Engineer: The surface this nanobody covers spans a short helix, nearby strands and loops on ribosomal RNA small subunit methyltransferase E from Bacillales. Numbering runs sequentially along each chain, with no antibody scheme.

The target: MQRYFVKPEQMTENDVVITGEDVKHISKVVRLEPGSHIECLNNQGRRTHCRIRSVDKESVAADILEDIESSPELPVYAAVAQALIKGDNLDLVVQKGTELGARSFLLFAAGRSVVKWDSSKVEKKLQRLRKIAKEAAEQSGRQYIPDISYYASTRDMMEEASTYEASLYLDEETAKSGEHHAAADIFSSRPASILALIGPEGGISRDEAQALDQSGCRPVSLGPRILRSESASLYFLSALSYHYEILR

The starting binder: AVQLQASGGGFVQPGGSLRLSCAASGFNRDIHAVGWFRQAPGKEREFVSAINLNKDTPYYADSVKGRFTISRDNSKNTVYLQMNSLRAEDTATYYCAARYPGHHFRIDYNYWGQGTQVTVSS

Computed backbone of the complex, before any changes:
């Protein structure tokens, strides 16, 4: 069954209107017809089973048959603060991170980031990544498309990160010390929101680590092996999902 | 439903003080911050201050840092903005707002109260 996110104003109590690029996907790619069944989501937690009423050139109208009550969402608002990394790996983080339950991606230019975004092109890069997140959310049956934001410095990102109930960053010195329990302790506290900060390929600088420590962000390891930046973010989400959704 | 009610505005001379209150109700677990914004006639709404509801961590715009203090009374579900050393440029309608985690906390708020007028004039 095909899934489509619509703006909240496009979904009423009883029907939904689909517009934009999804109209061609419905009519020309999947070739759905009146009477076909789809799912529609308003990106505010409402997920509906719908029947197409009409397919026009610029819109598709559907009737809402029922609300789908089960939620695939993590019981915690999980954010990944991902330092800029090479484009293919960043795409992977957003695509697979969405599949794994991330609610937000905070992208930032860390001190040791090799990748730099031209300020004039930031919005275009964000729109491309938001499309990747939307498609991944639809394919994985998410109720929300993760938010994606960009911060020009680690300092700017840390201010936003400080609004989360729990914040952690991956730290090589913690991994070397053999201390591997801090992340599990944080997970066990069951915060309403949690953010994991993942550094670039060159890691978090000493000055950045000191600032993070002073802001209350806790250094953790995700085990004894060194993980690549894109692997670390996905591992964090997987461990979080295991802790909250599988482990009893 | 989330409801926010700002009060405590008024007329004050330069150098004076006012205390604004934001009474909040209907909060769910996901709301994690309350903020104050202001808007002068003909200008864009601007961030003033915010407080994290889990850690009570305050945040301030540079223009008010050192003069304004945000605080919270959990027993009354109220957030306060103590405004000291008021200046003519502080004249505005002040709004309180509440937010979920997400984008920039200086900009993106989900719920807004009605404003209270603050006028600073000699």
């Amino acid at each position: 069954m095909q899934r489509y996110f619509v703006k909240p104003e496009q979904m009423t109590e009883n029907d939904v209107v689909i517009t934009g690029e999804d109209v061609k996907h419905i009519s020309k790619v999947v070739r759905l017809e009146p009477g076909s069944h789809i799912e529609c989501l308003n990106n505010q937690g409402r997920r509906t089973h719908c029947r197409i009423r009409s397919v026009d050139k610029e819109s598709v109208a559907a009737d809402i048959l029922e609300d789908i009550e089960s939620s695939p969402e993590l019981p915690v608002y999980a954010a990944v603060a991902q330092a800029l990394i090479k484009g293919d790996n960043l795409d992977l983080v957003v695509q697979k991170g969405t599949e794994l339950g991330a609610r937000s991606f905070l992208l930032f230019a860390a001190g040791r980031s090799v990748v730099k975004w031209d300020s004039s092109k930031v919005e275009k890069k964000l729109q491309r990544l938001r499309k990747i997140a939307k498609e991944a959310a639809e394919q994985s049956g998410r109720q929300y498309i993760p938010d994606i934001s960009y911060y020009a410095s680690t300092r700017d990102m840390m201010e936003e990160a400080s609004t989360y109930e729990a914040s952690l960053y991956l730290d090589e010195e913690t991994a070397k010390s053999g201390e591997h329990h801090a992340a599990a302790d944080i997970f066990s506290s069951r915060p309403a929101s949690i953010l994991a900060l993942i550094g670039p390929e060159g890691g978090i600088s000493r000055d950045e680590a000191q600032a993070l420590d002073q802001s209350g962000c806790r250094p953790v390891s995700l085990g004894p092996r060194i993980l690549r930046s894109e692997s670390a973010s996905l591992y964090f989400l997987s461990a979080l999902s295991y802790h909250y959704e599988i482990l009893r | 439903a989330v409801q926010l009610q700002a009060s405590g505005g008024g007329f004050v001379q330069p150098g004076g003080s006012l205390r604004l209150s934001c009474a909040a109700s209907g909060f769910n677990r996901d709301i994690h911050a309350v903020g104050w914004f202001r808007q002068a006639p003909g200008k864009e709404r601007e961030f003033v201050s915010a407080i994290n509801l889990n850690k009570d961590t305050p945040y301030y715009a540079d223009s008010v840092k050192g003069r304004f203090t945000i605080s919270r009374d959990n027993s009354k579900n109220t957030v306060y903005l103590q405004m000291n050393s008021l200046r003519a440029e502080d004249t505005a309608t002040y709004y309180c707002a509440a937010r979920y985690p997400g984008h920039h906390f200086r900009i993106d708020y989900n719920y807004w109260g009605q404003g209270t007028q603050v006028t600073v004039s000699s």

Analyst: Every structure and outcome here is computed, and none has been confirmed by experiment.

Engineer: Is binding to the target worse or better with the binder replacement R99N?

Analyst: Worse, by prediction. R99 in CDR3 forms a salt bridge with target E160. Asparagine is shorter and neutral, so it probably cannot stand in, though the variant has no reliable pose.

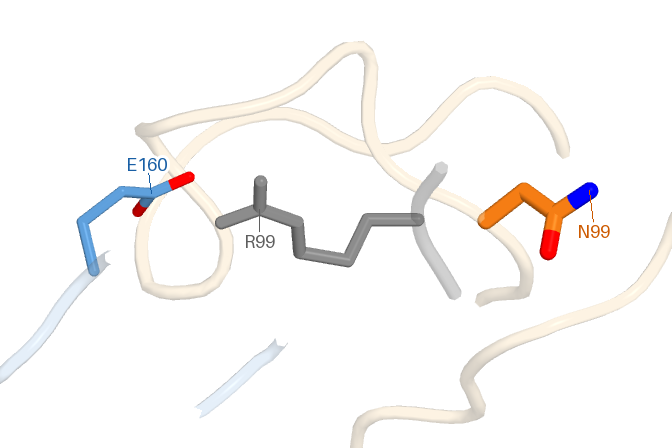
R99N beside target E160, with the old side chain gray, the new one orange and target residues blue. Only one of the repeated predictions is pictured each time, with dashes for its possible hydrogen bonds; the text follows the consensus of the predictions, so the two can differ.

Engineer: Tell me whether K55Y leaves binding better or worse than the running best, still the starting design.

Analyst: Predicted binding is worse. K55 in CDR2 hydrogen-bonds to the backbone of target Y164 and lies against E165. A bulky ring may suit that acidic spot less than a flexible amine, but its placement is uncertain.

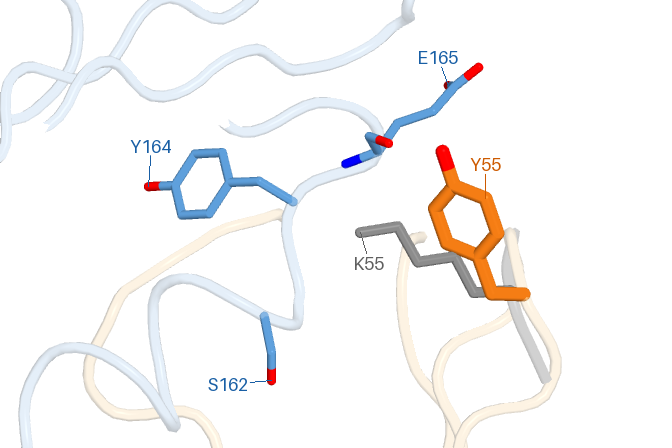
K55Y laid onto the earlier pose, near target S162, Y164 and E165.

Engineer: Is R99L/P101D likely to hurt the interaction?

Analyst: Yes, it is expected to. Leucine cannot form the salt bridge to target E160, and aspartate puts a charge where proline rests against target Y77 and Y164. The pose is unresolved, and this trial cannot apportion the blame.

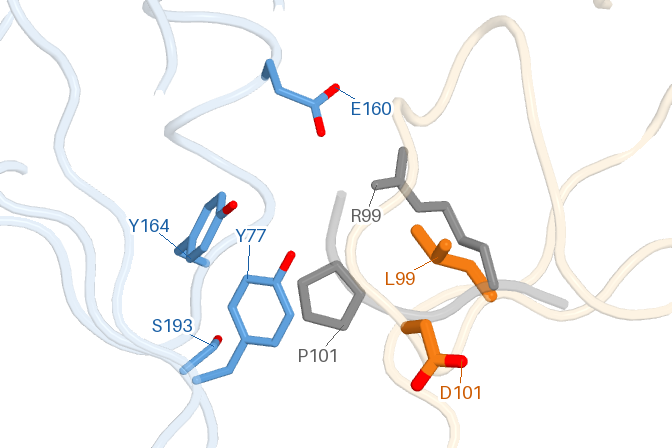
R99L/P101D laid onto the earlier pose, near target Y77, E160 and Y164.

Engineer: Is binding worse or better with H103G?

Analyst: Better in the prediction, making this the running best. The CDR3 histidine leans on target D147, whereas glycine hydrogen-bonds through its backbone to target D147 and Y151. Losing the side chain probably lets the loop settle closer. Binder G102 also gains a backbone bond to target E160, while binder K55 loses its contacts with target Y164 and E165.

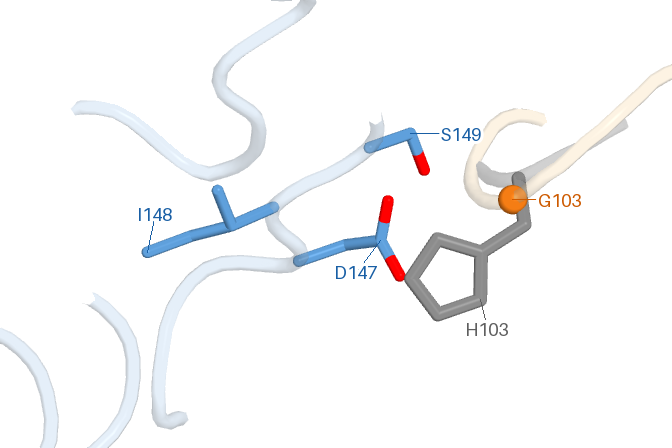
H103G beside target D147, I148 and S149.

Engineer: Does N52T leave binding better or worse than the running best?

Analyst: Neither; modelled binding looks about equal, so N52 stays. This CDR2 asparagine bonds to the backbone of target S162. Threonine instead sits against target T163, while binder N54 gains bonds to the target backbone at S162 and Y164, plausibly an even trade.

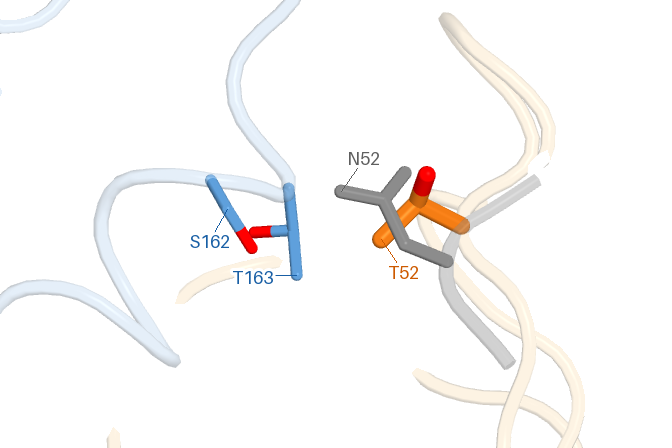
N52T beside target S162 and T163.

Engineer: Is H32N likely to hurt the interaction?

Analyst: No, it is predicted to help, and it joins the running best. Both CDR1 residues touch target T163 and bond to its backbone, but asparagine also bonds to its side chain. The compact amide seems well matched to that hydroxyl. Binder N52 also comes against target T163, and binder K55 bonds to the backbone of target S162.

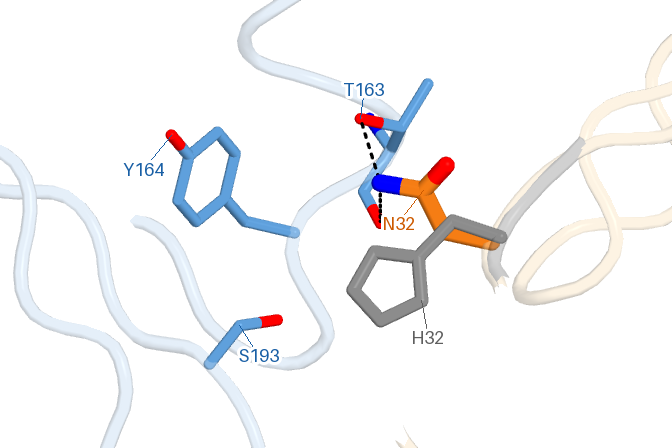
H32N beside target T163, Y164 and S193.

Engineer: Is binding worse or better with P58T?

Analyst: Neither; the prediction is unchanged, and proline stays. Neither residue at this CDR2 position keeps steady contact with the target, which probably explains the indifference.

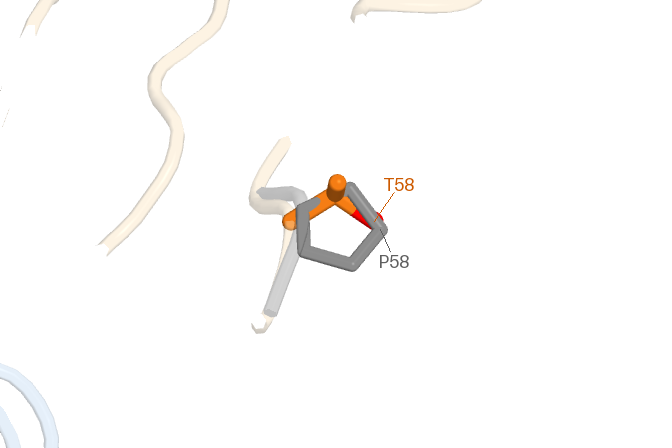
P58T, with no target residue close enough to draw.

Engineer: Tell me whether G103L leaves binding better or worse than the running best.

Analyst: Far worse, as modelled. Leucine keeps the backbone bond to target Y151 but presses against target D147 instead of bonding to it. Binder N52 and K55 lose contacts too. As with histidine, a side chain here seems to hold the loop off the target's strand.

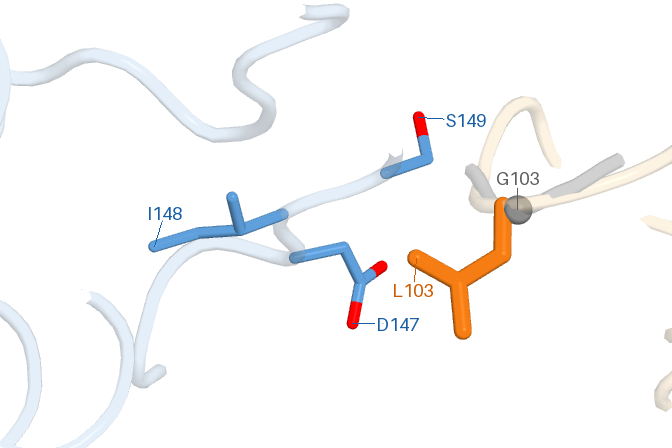
G103L beside target D147, I148 and S149.

Engineer: Would N52D/H104Y hurt the interaction?

Analyst: Yes, the predicted loss is large. Binder N52 bonds to target S162 and touches T163. Binder H104, in CDR3, lies against target S149 and Y151 and bonds to the backbone of Y150. Added negative charge near an acidic helix, or a larger ring against the strand, could be responsible, but the replacements come together and yield no dependable pose.

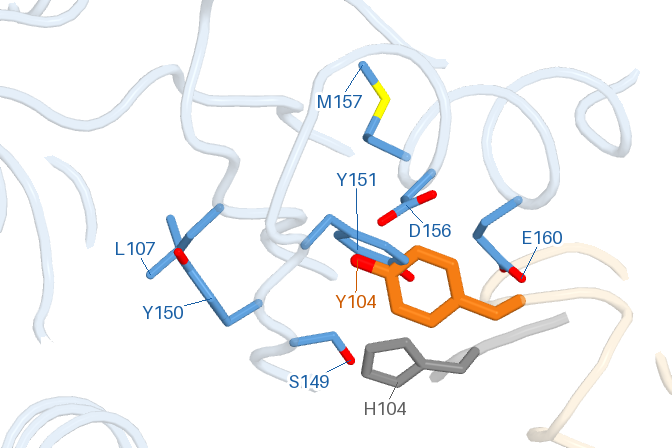
H104Y laid onto the earlier pose, near target S149, Y150 and Y151.

Engineer: Is binding worse or better with P101S?

Analyst: Far worse, by prediction. This CDR3 proline nestles against target Y77 and Y164, with a backbone bond to Y77. Serine lacks its nonpolar ring and its rigidity, and both may matter. The variant's own contacts cannot be placed with confidence.

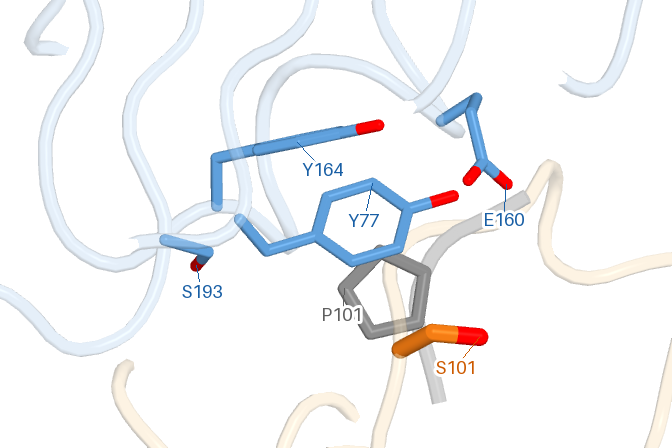
P101S laid onto the earlier pose, near target Y77, E160 and Y164.

Engineer: Does Y59R/G103Y leave binding better or worse than the running best?

Analyst: Computed binding is far worse. In CDR2, arginine trades tyrosine's hydrogen bond to target S162 for a salt bridge with target E159. Tyrosine at binder position 103 rests on target D147 but gives up glycine's backbone bonds. The result with leucine makes that position a suspect, though Y59R is never tested alone.

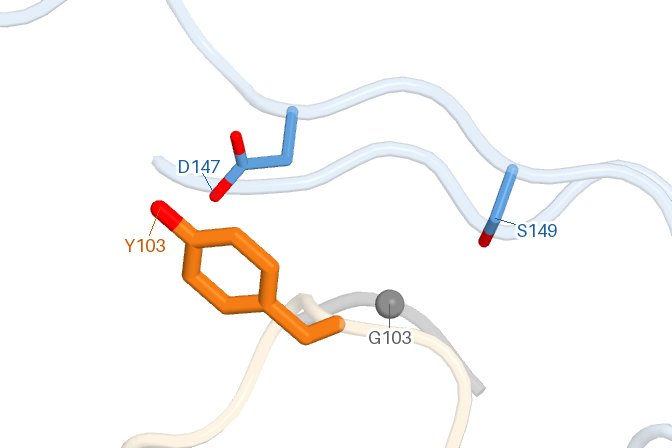
G103Y beside target D147 and S149.

Engineer: Is R106L likely to hurt the interaction?

Analyst: Yes, it is expected to hurt badly. R106 in CDR3 forms a salt bridge with target E159, while leucine finds no lasting contact. Binder N52, K55 and Y59 also lose contacts, suggesting that this charge pair helps seat the binder on the helix.

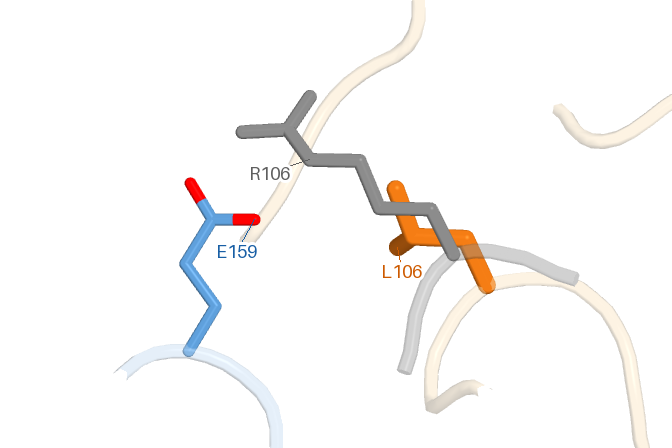
R106L beside target E159.

Engineer: Is binding worse or better with G102R?

Analyst: Worse in the prediction. The CDR3 glycine bonds through its backbone to target E160, whereas arginine only grazes target D147 and E160. Even with acids nearby, a positive charge apparently cannot make up for that close backbone fit.

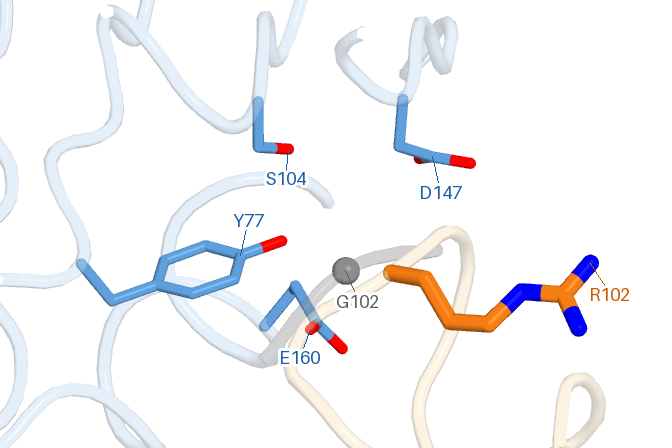
G102R beside target Y77, S104, D147 and E160.

Engineer: Tell me whether A33L/Y100I leaves binding better or worse than the running best, still H32N/H103G.

Analyst: Better, as modelled, and both replacements are carried forward. Neither original residue touches the target steadily. Leucine in CDR1 now reaches target T163, perhaps filling space that alanine leaves, while isoleucine in CDR3 just brushes target R103. Binder D30 gains a salt bridge to that arginine, although binder R29 loses one to target E165 and binder N32 keeps only its bond to the backbone of target T163. Neither replacement can be credited alone.

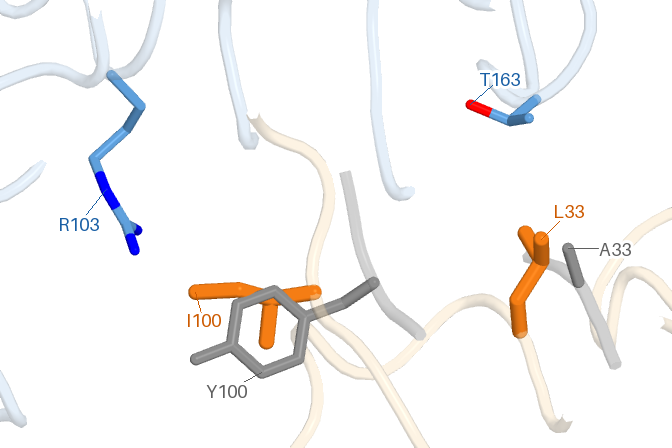
A33L/Y100I beside target R103 and T163.

Engineer: Would R106P hurt the interaction?

Analyst: Yes, predicted binding falls. Proline makes no steady contact, so the salt bridge to target E159 disappears, and binder Y59 loses its bonds to target S162. As with leucine, the missing charge pair is the likely cause.

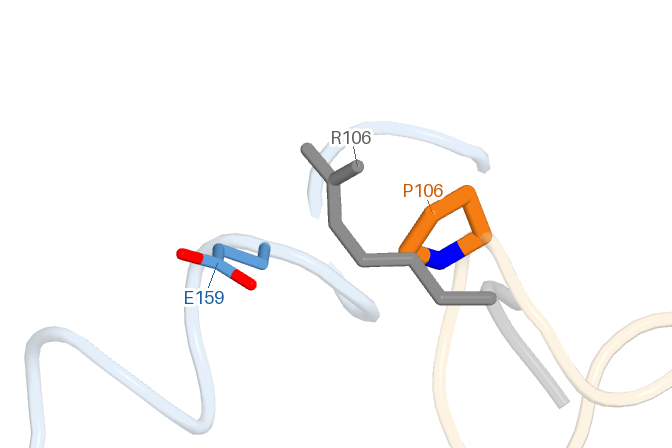
R106P beside target E159.

Engineer: Is binding worse or better with F105H?

Analyst: Worse, by prediction. The CDR3 phenylalanine lies across target E159, E160 and T163. Histidine keeps the backbone bond to E160 and adds another hydrogen bond, but no longer rests against that residue. Broad nonpolar contact seems more valuable here than the extra bond.

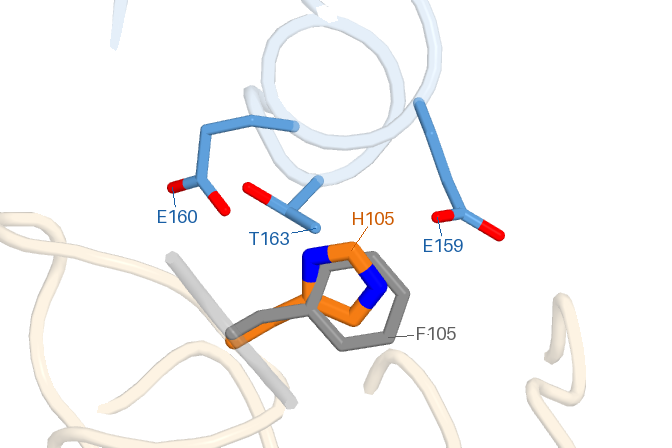
F105H beside target E159, E160 and T163.

Engineer: Which design ranks highest overall?

Analyst: The one carrying H32N/A33L/Y100I/H103G. Its predicted binding is far better than the starting design's, and its interface is modelled with confidence.

Its sequence: AVQLQASGGGFVQPGGSLRLSCAASGFNRDINLVGWFRQAPGKEREFVSAINLNKDTPYYADSVKGRFTISRDNSKNTVYLQMNSLRAEDTATYYCAARIPGGHFRIDYNYWGQGTQVTVSS

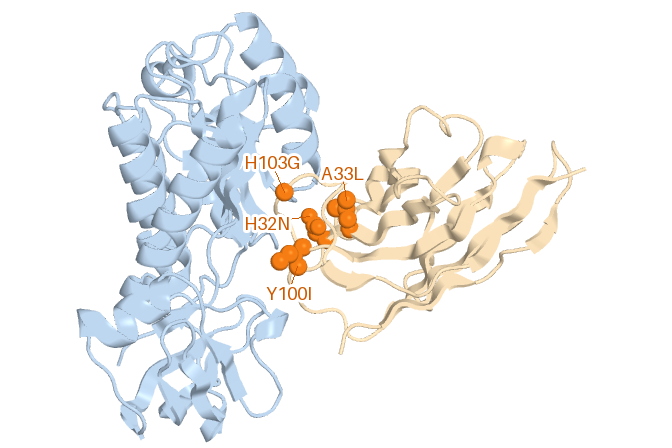
The whole final complex, with the target pale blue, the binder pale orange and side chains that differ from the start as orange spheres.

Engineer: What does this target want from a binder?

Analyst: The predictions favor a CDR3 that matches the helix in charge and fits closely against the strands. Binder R99 and R106 pair with target E160 and E159, binder F105 covers the helix with a nonpolar ring, and binder P101 fits against target Y77 and Y164. Glycines at binder positions 102 and 103 appear to let the backbone approach, with binder H104 lying against target Y151.

In CDR1, they favor a small amide at position 32, facing target T163, and leucine at 33 when paired with isoleucine at CDR3 position 100. In CDR2, lysine is preferred to tyrosine at 55, while 52 and 58 tolerate threonine.

They argue against removing either CDR3 arginine, adding bulk at binder positions 102 or 103, putting polar residues at 101 or 105, and combining N52D with H104Y.